Minibinder mutations against a CHCC-type zinc finger protein

The target is a zinc finger CHCC-type domain-containing protein from Pseudomonadota.

Target sequence, possibly a single domain of the protein: MSHPKTNLTPNDKKLCEVKQADLPLHCPLPGTSLWNSHPRVFLPINETKNGRIRCPYCGTEYVLTDHASQAA

Starting binder sequence: SMSPKAIVAKVRPYNKEALAKLKKLVKAGGSDDDKEALMEEYQNKVEAKVMPGMSESEKYIASLALMALHRAMKAIAANS

Structure prediction before any mutation:
Amino acid sequence: MSHPKTNLTPNDKKLCEVKQADLPLHCPLPGTSLWNSHPRVFLPINETKNGRIRCPYCGTEYVLTDHASQAA
Amino acid sequence: SMSPKAIVAKVRPYNKEALAKLKKLVKAGGSDDDKEALMEEYQNKVEAKVMPGMSESEKYIASLALMALHRAMKAIAANS
């Protein structure tokens, strides 16, 4: 009897809310152990028009909740 | 602003240095903790020495160059 594929979740990524105070943004966020996950990746969320960006390593999406005016 | 090639060129000397150190560490029988500390050292060096003054898009490109380093280091460590 073959083992069925019942837990395929193509979207294991998480949506993370961040604020201006968390910039510069890197994935993973500070305080996360990365020893066996992935190196820090700086994400230019400020340079996006919608305040959202996705990590190219793990696929975590970040949303800047106070994006409406970033002093720009 | 810096071109992607110029950014990679600024990171490359750190990548070369890190890989050389990792190869010596593996040859000397270094622990997994020593390898992890080396990876963190060079991540921090690039953040401190290369990234200041860069835009967020430029830092992203520098991060991609570090991703290549981390992949190479993990492959070497996995073979040790």

All structures and binding effects described here are computed predictions, not laboratory measurements.

1. Candidate A48K/E56D is classed as affinity-enhancing in the prediction, relative to the starting binder. Binder position 48, on helix 2, has no stable target contact as either residue. On helix 3, D56 still rests against target P44 but lacks the backbone hydrogen bond that E56 makes to target E47. Elsewhere, binder E36 gains hydrogen bonds to the backbone of target L34 and W35, and binder Y60 reaches target F42. Neither mutation can be credited alone. Both carry forward into the reference, the best design so far, from which each new candidate is made and against which it is judged.

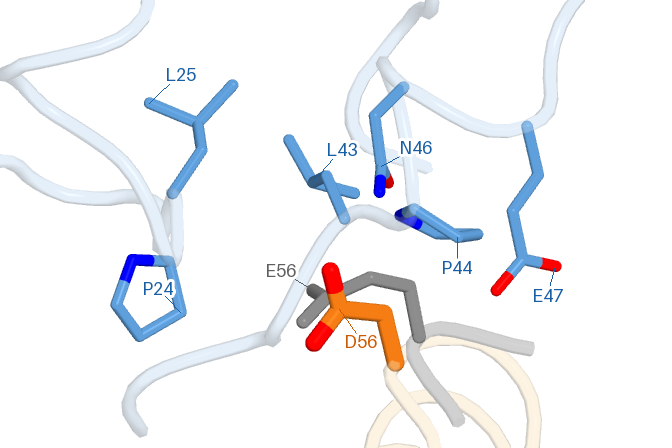
E56D, with the old side chain in gray, the new one in orange, and target residues including L43, P44 and E47 in blue. In every panel, a dashed line is a polar contact in that particular model; the description keeps to bonds found in a majority of the models.

2. For Y60R, the call is that predicted binding is down. Binder Y60, on helix 3, lies against target V41, F42, L43, P44 and P56. With arginine there, the complex cannot be modelled reliably. A flexible, charged side chain is probably a poor substitute for an aromatic ring on this nonpolar patch.

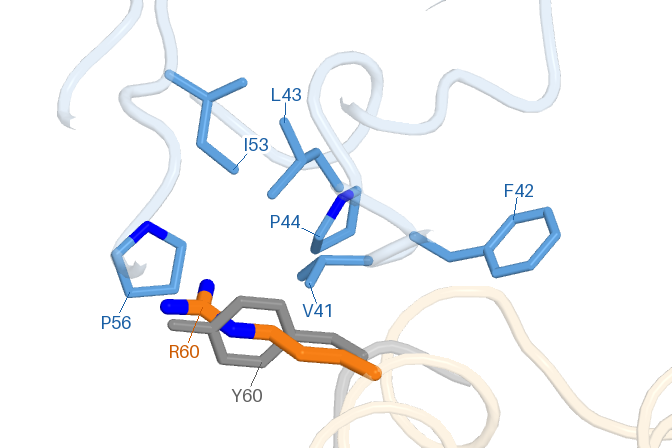
Y60R with target V41, F42, L43, P44, I53 and P56.

3. K74P, compared with the reference, is predicted to reduce affinity. Binder K74 leans on target W35 and hydrogen-bonds to its backbone, whereas proline makes no lasting contact. Binder K35 also loses target W35, and binder E36 loses target S33. Proline cannot donate a hydrogen bond and may distort helix 3 as well.

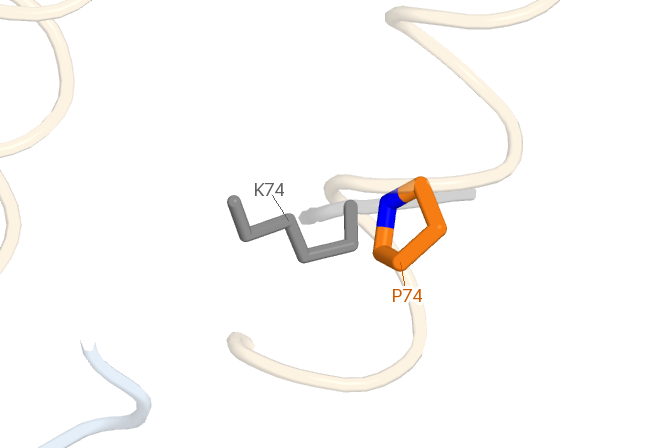
K74P, with the old binder overlaid on the new pose and no target residue near enough to draw.

4. The prediction classes H70N as affinity-reducing. Binder H70, on helix 3, hydrogen-bonds to target Y57 and the backbone of L34 and W35, while nestling against W35 and P39. Asparagine keeps only the P39 contact, and binder M67 parts from target V41 and P56. The smaller amide seems unable to span these target loops as the ring does.

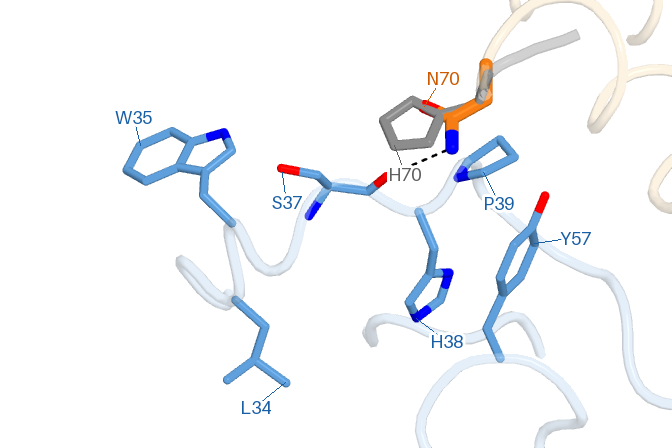
H70N with target residues including L34, W35, P39 and Y57.

5. With Q43D, computed binding goes down. Binder Q43, on helix 2, contacts target L34 and R40 and hydrogen-bonds to the R40 backbone. The aspartate candidate yields no trustworthy pose. Although an acid might seem to suit a nearby arginine, aspartate is shorter and lacks the amide's donor group, which may put the backbone bond out of reach.

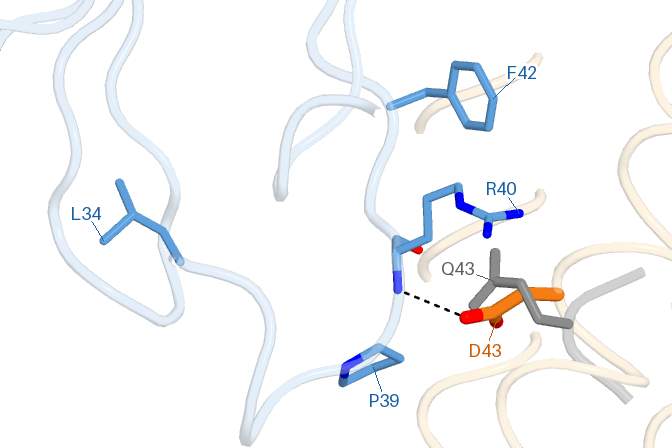
Q43D with target L34, P39, R40 and F42.

6. Relative to the reference, K59Q is expected to lower affinity. Binder K59, on helix 3, lies along target F42, and with glutamine the binding geometry becomes uncertain. Lysine's long hydrocarbon stem and positive tip can both suit an aromatic ring, so the loss of either could be responsible.

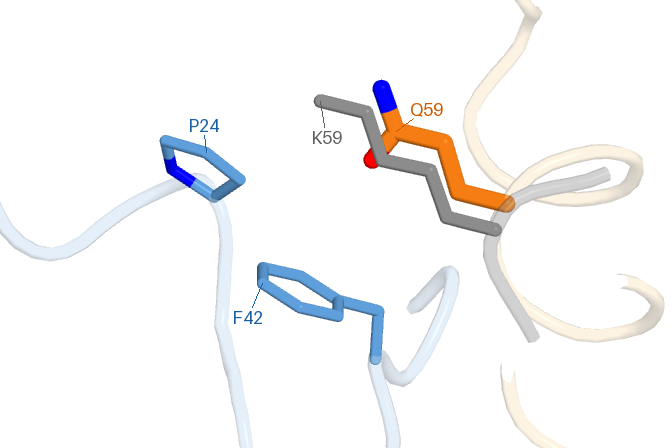
K59Q with target P24 and F42.

7. M73T has a predicted classification of affinity-reducing. Both side chains touch target W35 from helix 3, and the lost contacts are on helix 2: binder E36 no longer bonds to the backbone of target L34 and W35, and binder M39 leaves target L34. Short, branched threonine may hold this target loop in place less well than methionine.

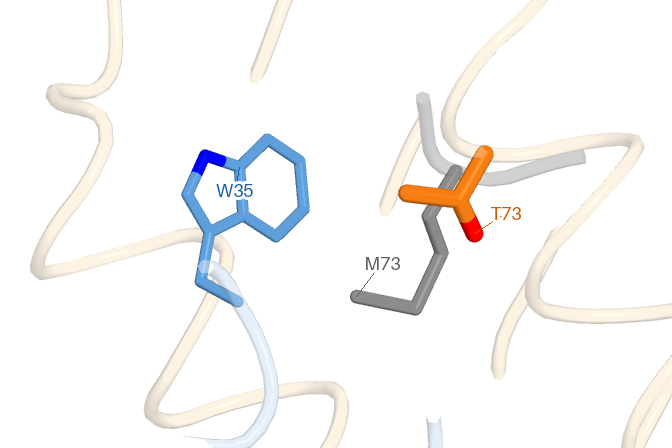
M73T with target W35.

8. The computed call for Q43W/M51V is that binding is down. Binder W43 spreads over target H26, R40, V41 and F42 but gives up glutamine's L34 contact and its bond to the R40 backbone. In the binder's loop, V51 only grazes target F42, which M51 sits against. New contacts appear elsewhere, including binder D32 with target W35, while binder E36 loses W35 and binder M39 loses target P39. The cost cannot be assigned to either mutation alone.

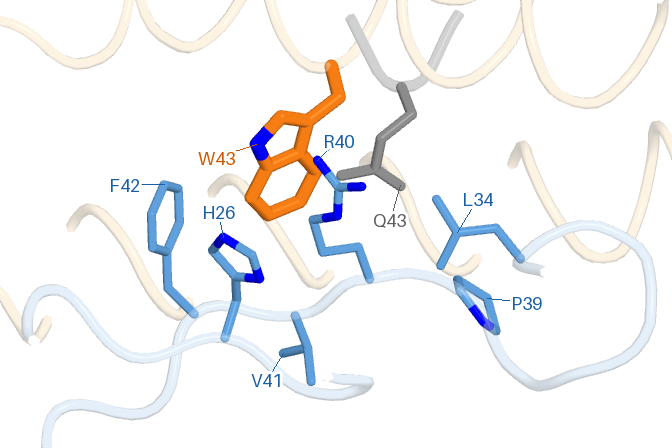
Q43W with target residues including H26, R40, V41 and F42.

9. K59E is predicted to bind more weakly than the reference. It replaces the binder lysine that meets target F42, and no dependable model of the complex results. Since neutral glutamine also fares poorly here, the likelier cause is the loss of lysine's reach or positive charge, and not just the added acid.

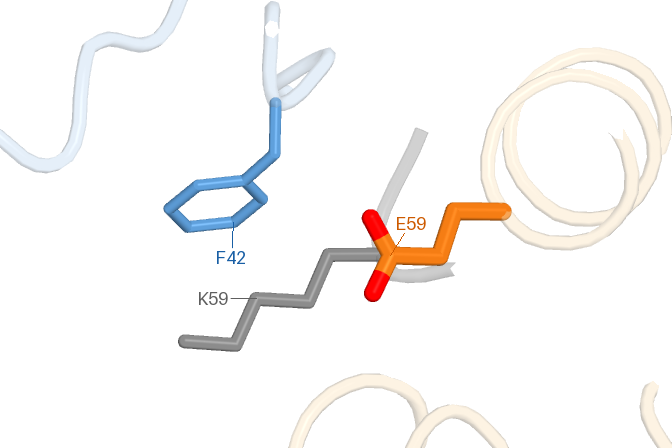
K59E with target F42.

10. L66G is classed as strongly affinity-enhancing in the prediction. Binder L66, on helix 3, only brushes target P39, whereas the backbone of G66 hydrogen-bonds to target Y57. The backbone of binder S63 also gains a bond to Y57, and binder L22 and M39 reach target W35. Some contacts go, including the bond from binder N44 to target R40. Glycine usually destabilizes a helix, but removing this side chain plausibly lets Y57 approach the binder's main chain. This candidate becomes the reference.

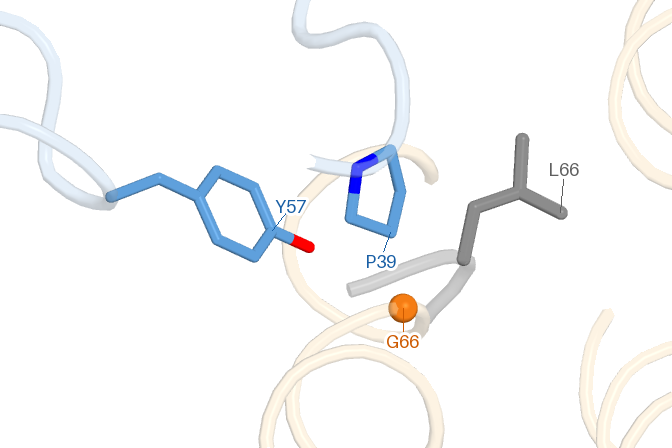
L66G with target P39 and Y57.

11. For D56Q, predicted binding is up. Both binder residues rest on target P44, but aspartate places its negative charge near that of target E47. Neutral glutamine probably relieves the repulsion while preserving the packing. Q56 joins K48 and G66 in the reference.

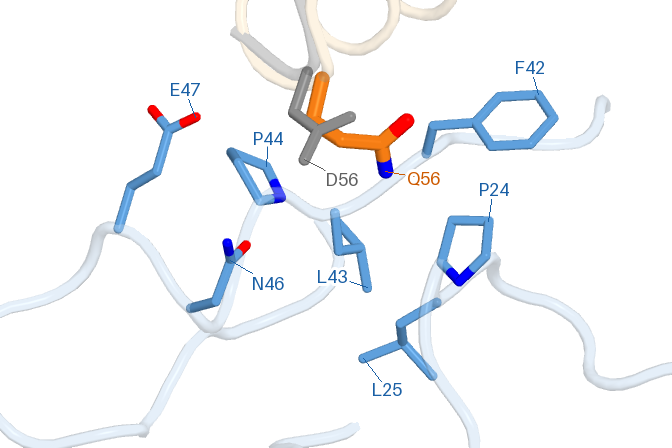
D56Q with target residues including P44, N46 and E47.

12. K35M, compared with the reference, is predicted to reduce affinity sharply. Either side chain contacts target W35 from helix 2. With methionine, binder H70 gains contact with W35 and binder M67 with target V41. However, binder L22 loses W35, binder L64 loses target P56, and the backbone bond from binder S63 to target Y57 disappears. This suggests an unfavorable shift across the interface, though the local contact does not explain it.

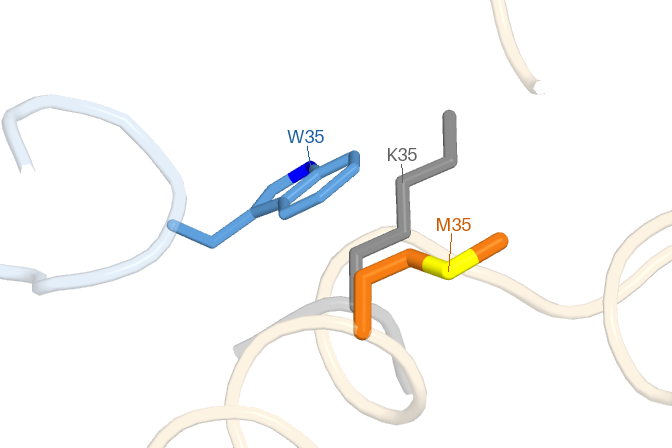
K35M with target W35.

13. The computed classification for G66W is strongly affinity-reducing. Tryptophan reaches target P39 and R40, but target Y57 loses its bonds to the binder backbone at positions 63 and 66 and its contact with binder H70. Gains elsewhere, such as a bond from binder N44 to target R40, do not compensate. Like leucine, tryptophan appears to fill space that Y57 would otherwise use.

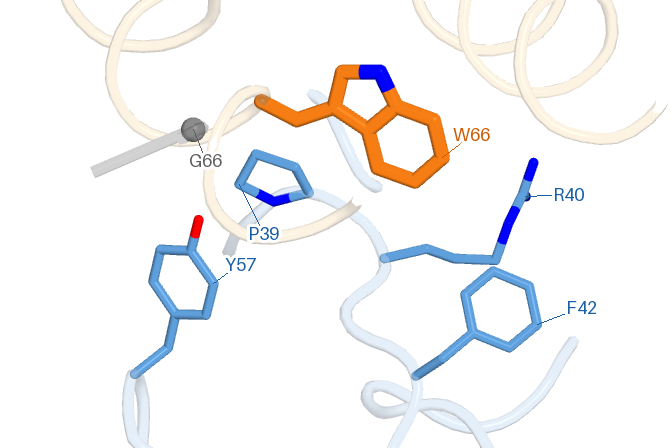
G66W with target P39, R40, F42 and Y57.

14. With Y60W, modelled binding is far down. Binder W60 retains target F42, L43 and P44 but misses V41 and P56, which tyrosine also covers. Binder G66 loses its bond to target Y57, and binder I76 leaves target W35. Taken with Y60R, this suggests that the site depends on tyrosine's size and shape, and that aromatic character alone is not enough.

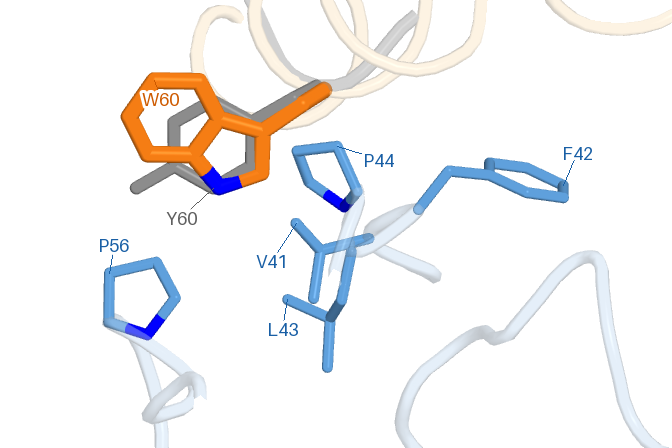
Y60W with target V41, F42, L43, P44 and P56.

15. Against the reference, Q56R is expected to reduce affinity. Binder Q56 sits on target P44, while arginine merely skims P24, P44, N46 and E47, forming no salt bridge. Binder K59 and Y60 both lose target F42. Of the residues tried here, a neutral one that keeps the packing seems more useful than one with a charge opposite to that of target E47.

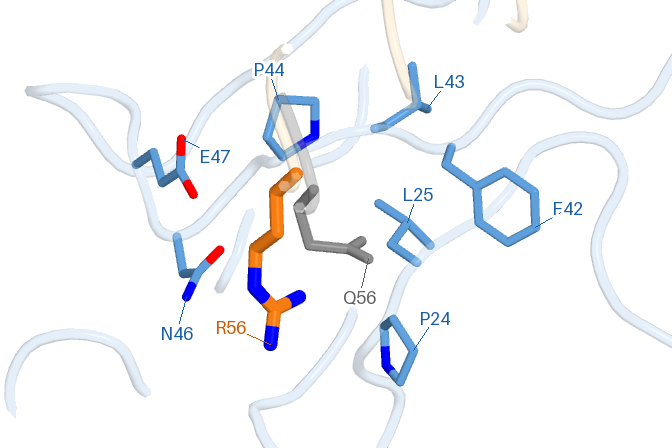
Q56R with target residues including P24, P44, N46 and E47.

16. L64F is classed by the prediction as strongly affinity-reducing. Leucine and phenylalanine both meet target P56 from helix 3, so the contacts do not account for the drop. The larger, more rigid ring may simply fit less well.

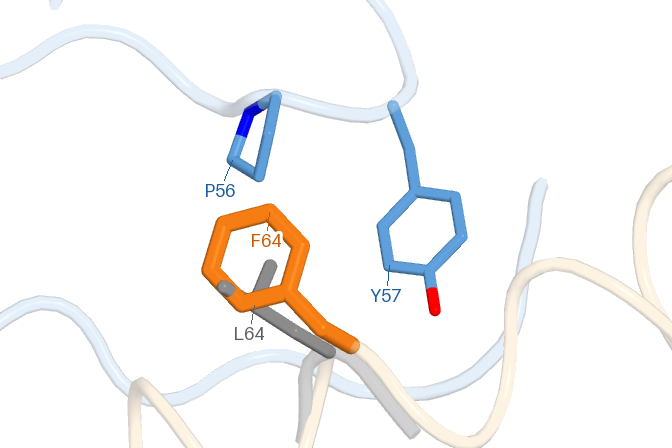
L64F with target P56 and Y57.

17. For Q43K/E47Y, the call is a steep fall in predicted binding. Binder K43 still touches target R40 but brings a like charge beside it, losing glutamine's backbone bond and its contact with target L34. Also on helix 2, binder Y47 trades a salt bridge to R40 and contact with target F42 for packing and a hydrogen bond with target H26. Binder Q56 loses target P44. Poorer charge pairing around R40 is a plausible cause, though the mutations' effects cannot be separated.

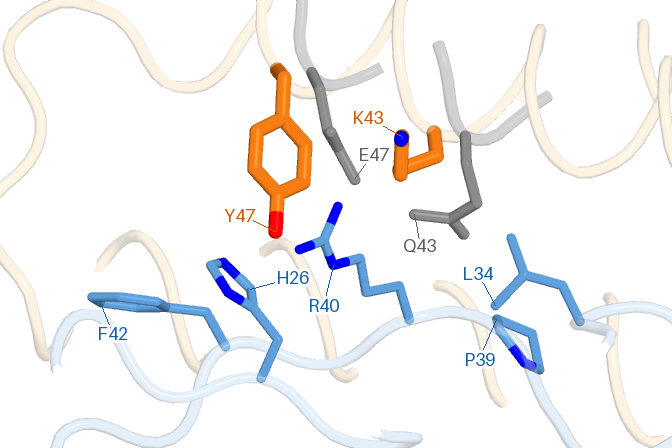
Q43K/E47Y with target H26, L34, P39, R40 and F42.

The best design overall is candidate 11, which differs from the starting binder by A48K/E56Q/L66G. It is predicted to bind far better than the start, and its interface is modelled with confidence.

Final binder sequence: SMSPKAIVAKVRPYNKEALAKLKKLVKAGGSDDDKEALMEEYQNKVEKKVMPGMSQSEKYIASLAGMALHRAMKAIAANS

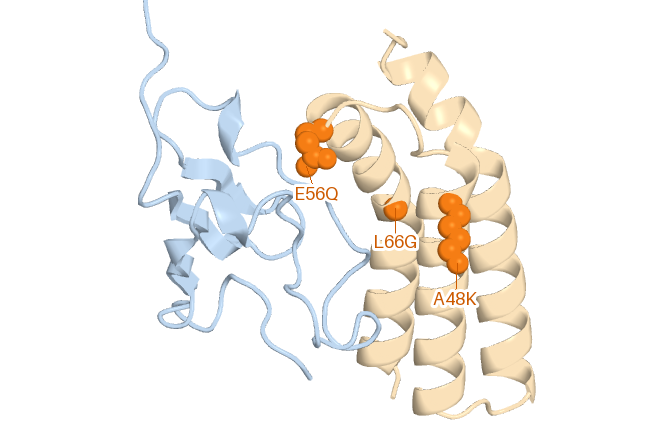
The final complex, with the target in pale blue, the binder in pale orange and the side chains that differ from the start as orange spheres.

Against this target, the predictions favor a binder whose helix 3 fits closely against the target's loops. Glycine at binder position 66 appears to make room for target Y57, which bonds to the backbone of binder S63, G66 and M67. Binder Y60 covers the nonpolar patch formed by target V41 to P44 and P56, supported by binder K59 on F42 and binder L64 on P56. Histidine is preferred to asparagine at binder position 70, and neutral glutamine to aspartate or arginine at 56.

On helix 2, the favored design meets target R40 with the acidic binder residues E40 and E47, while binder Q43 bonds to its backbone. Binder E36 hydrogen-bonds to the target loop from S33 to W35, and binder L22, K35, M39, M73 and I76 surround W35 with hydrocarbon surface.

The predictions disfavor bulk at binder position 66, larger side chains at 60 and 64, threonine at 73, proline at 74 and the tested replacements of K35, Q43 and K59. Broadly, they favor a close fit and preserved backbone hydrogen bonds over added side-chain bulk.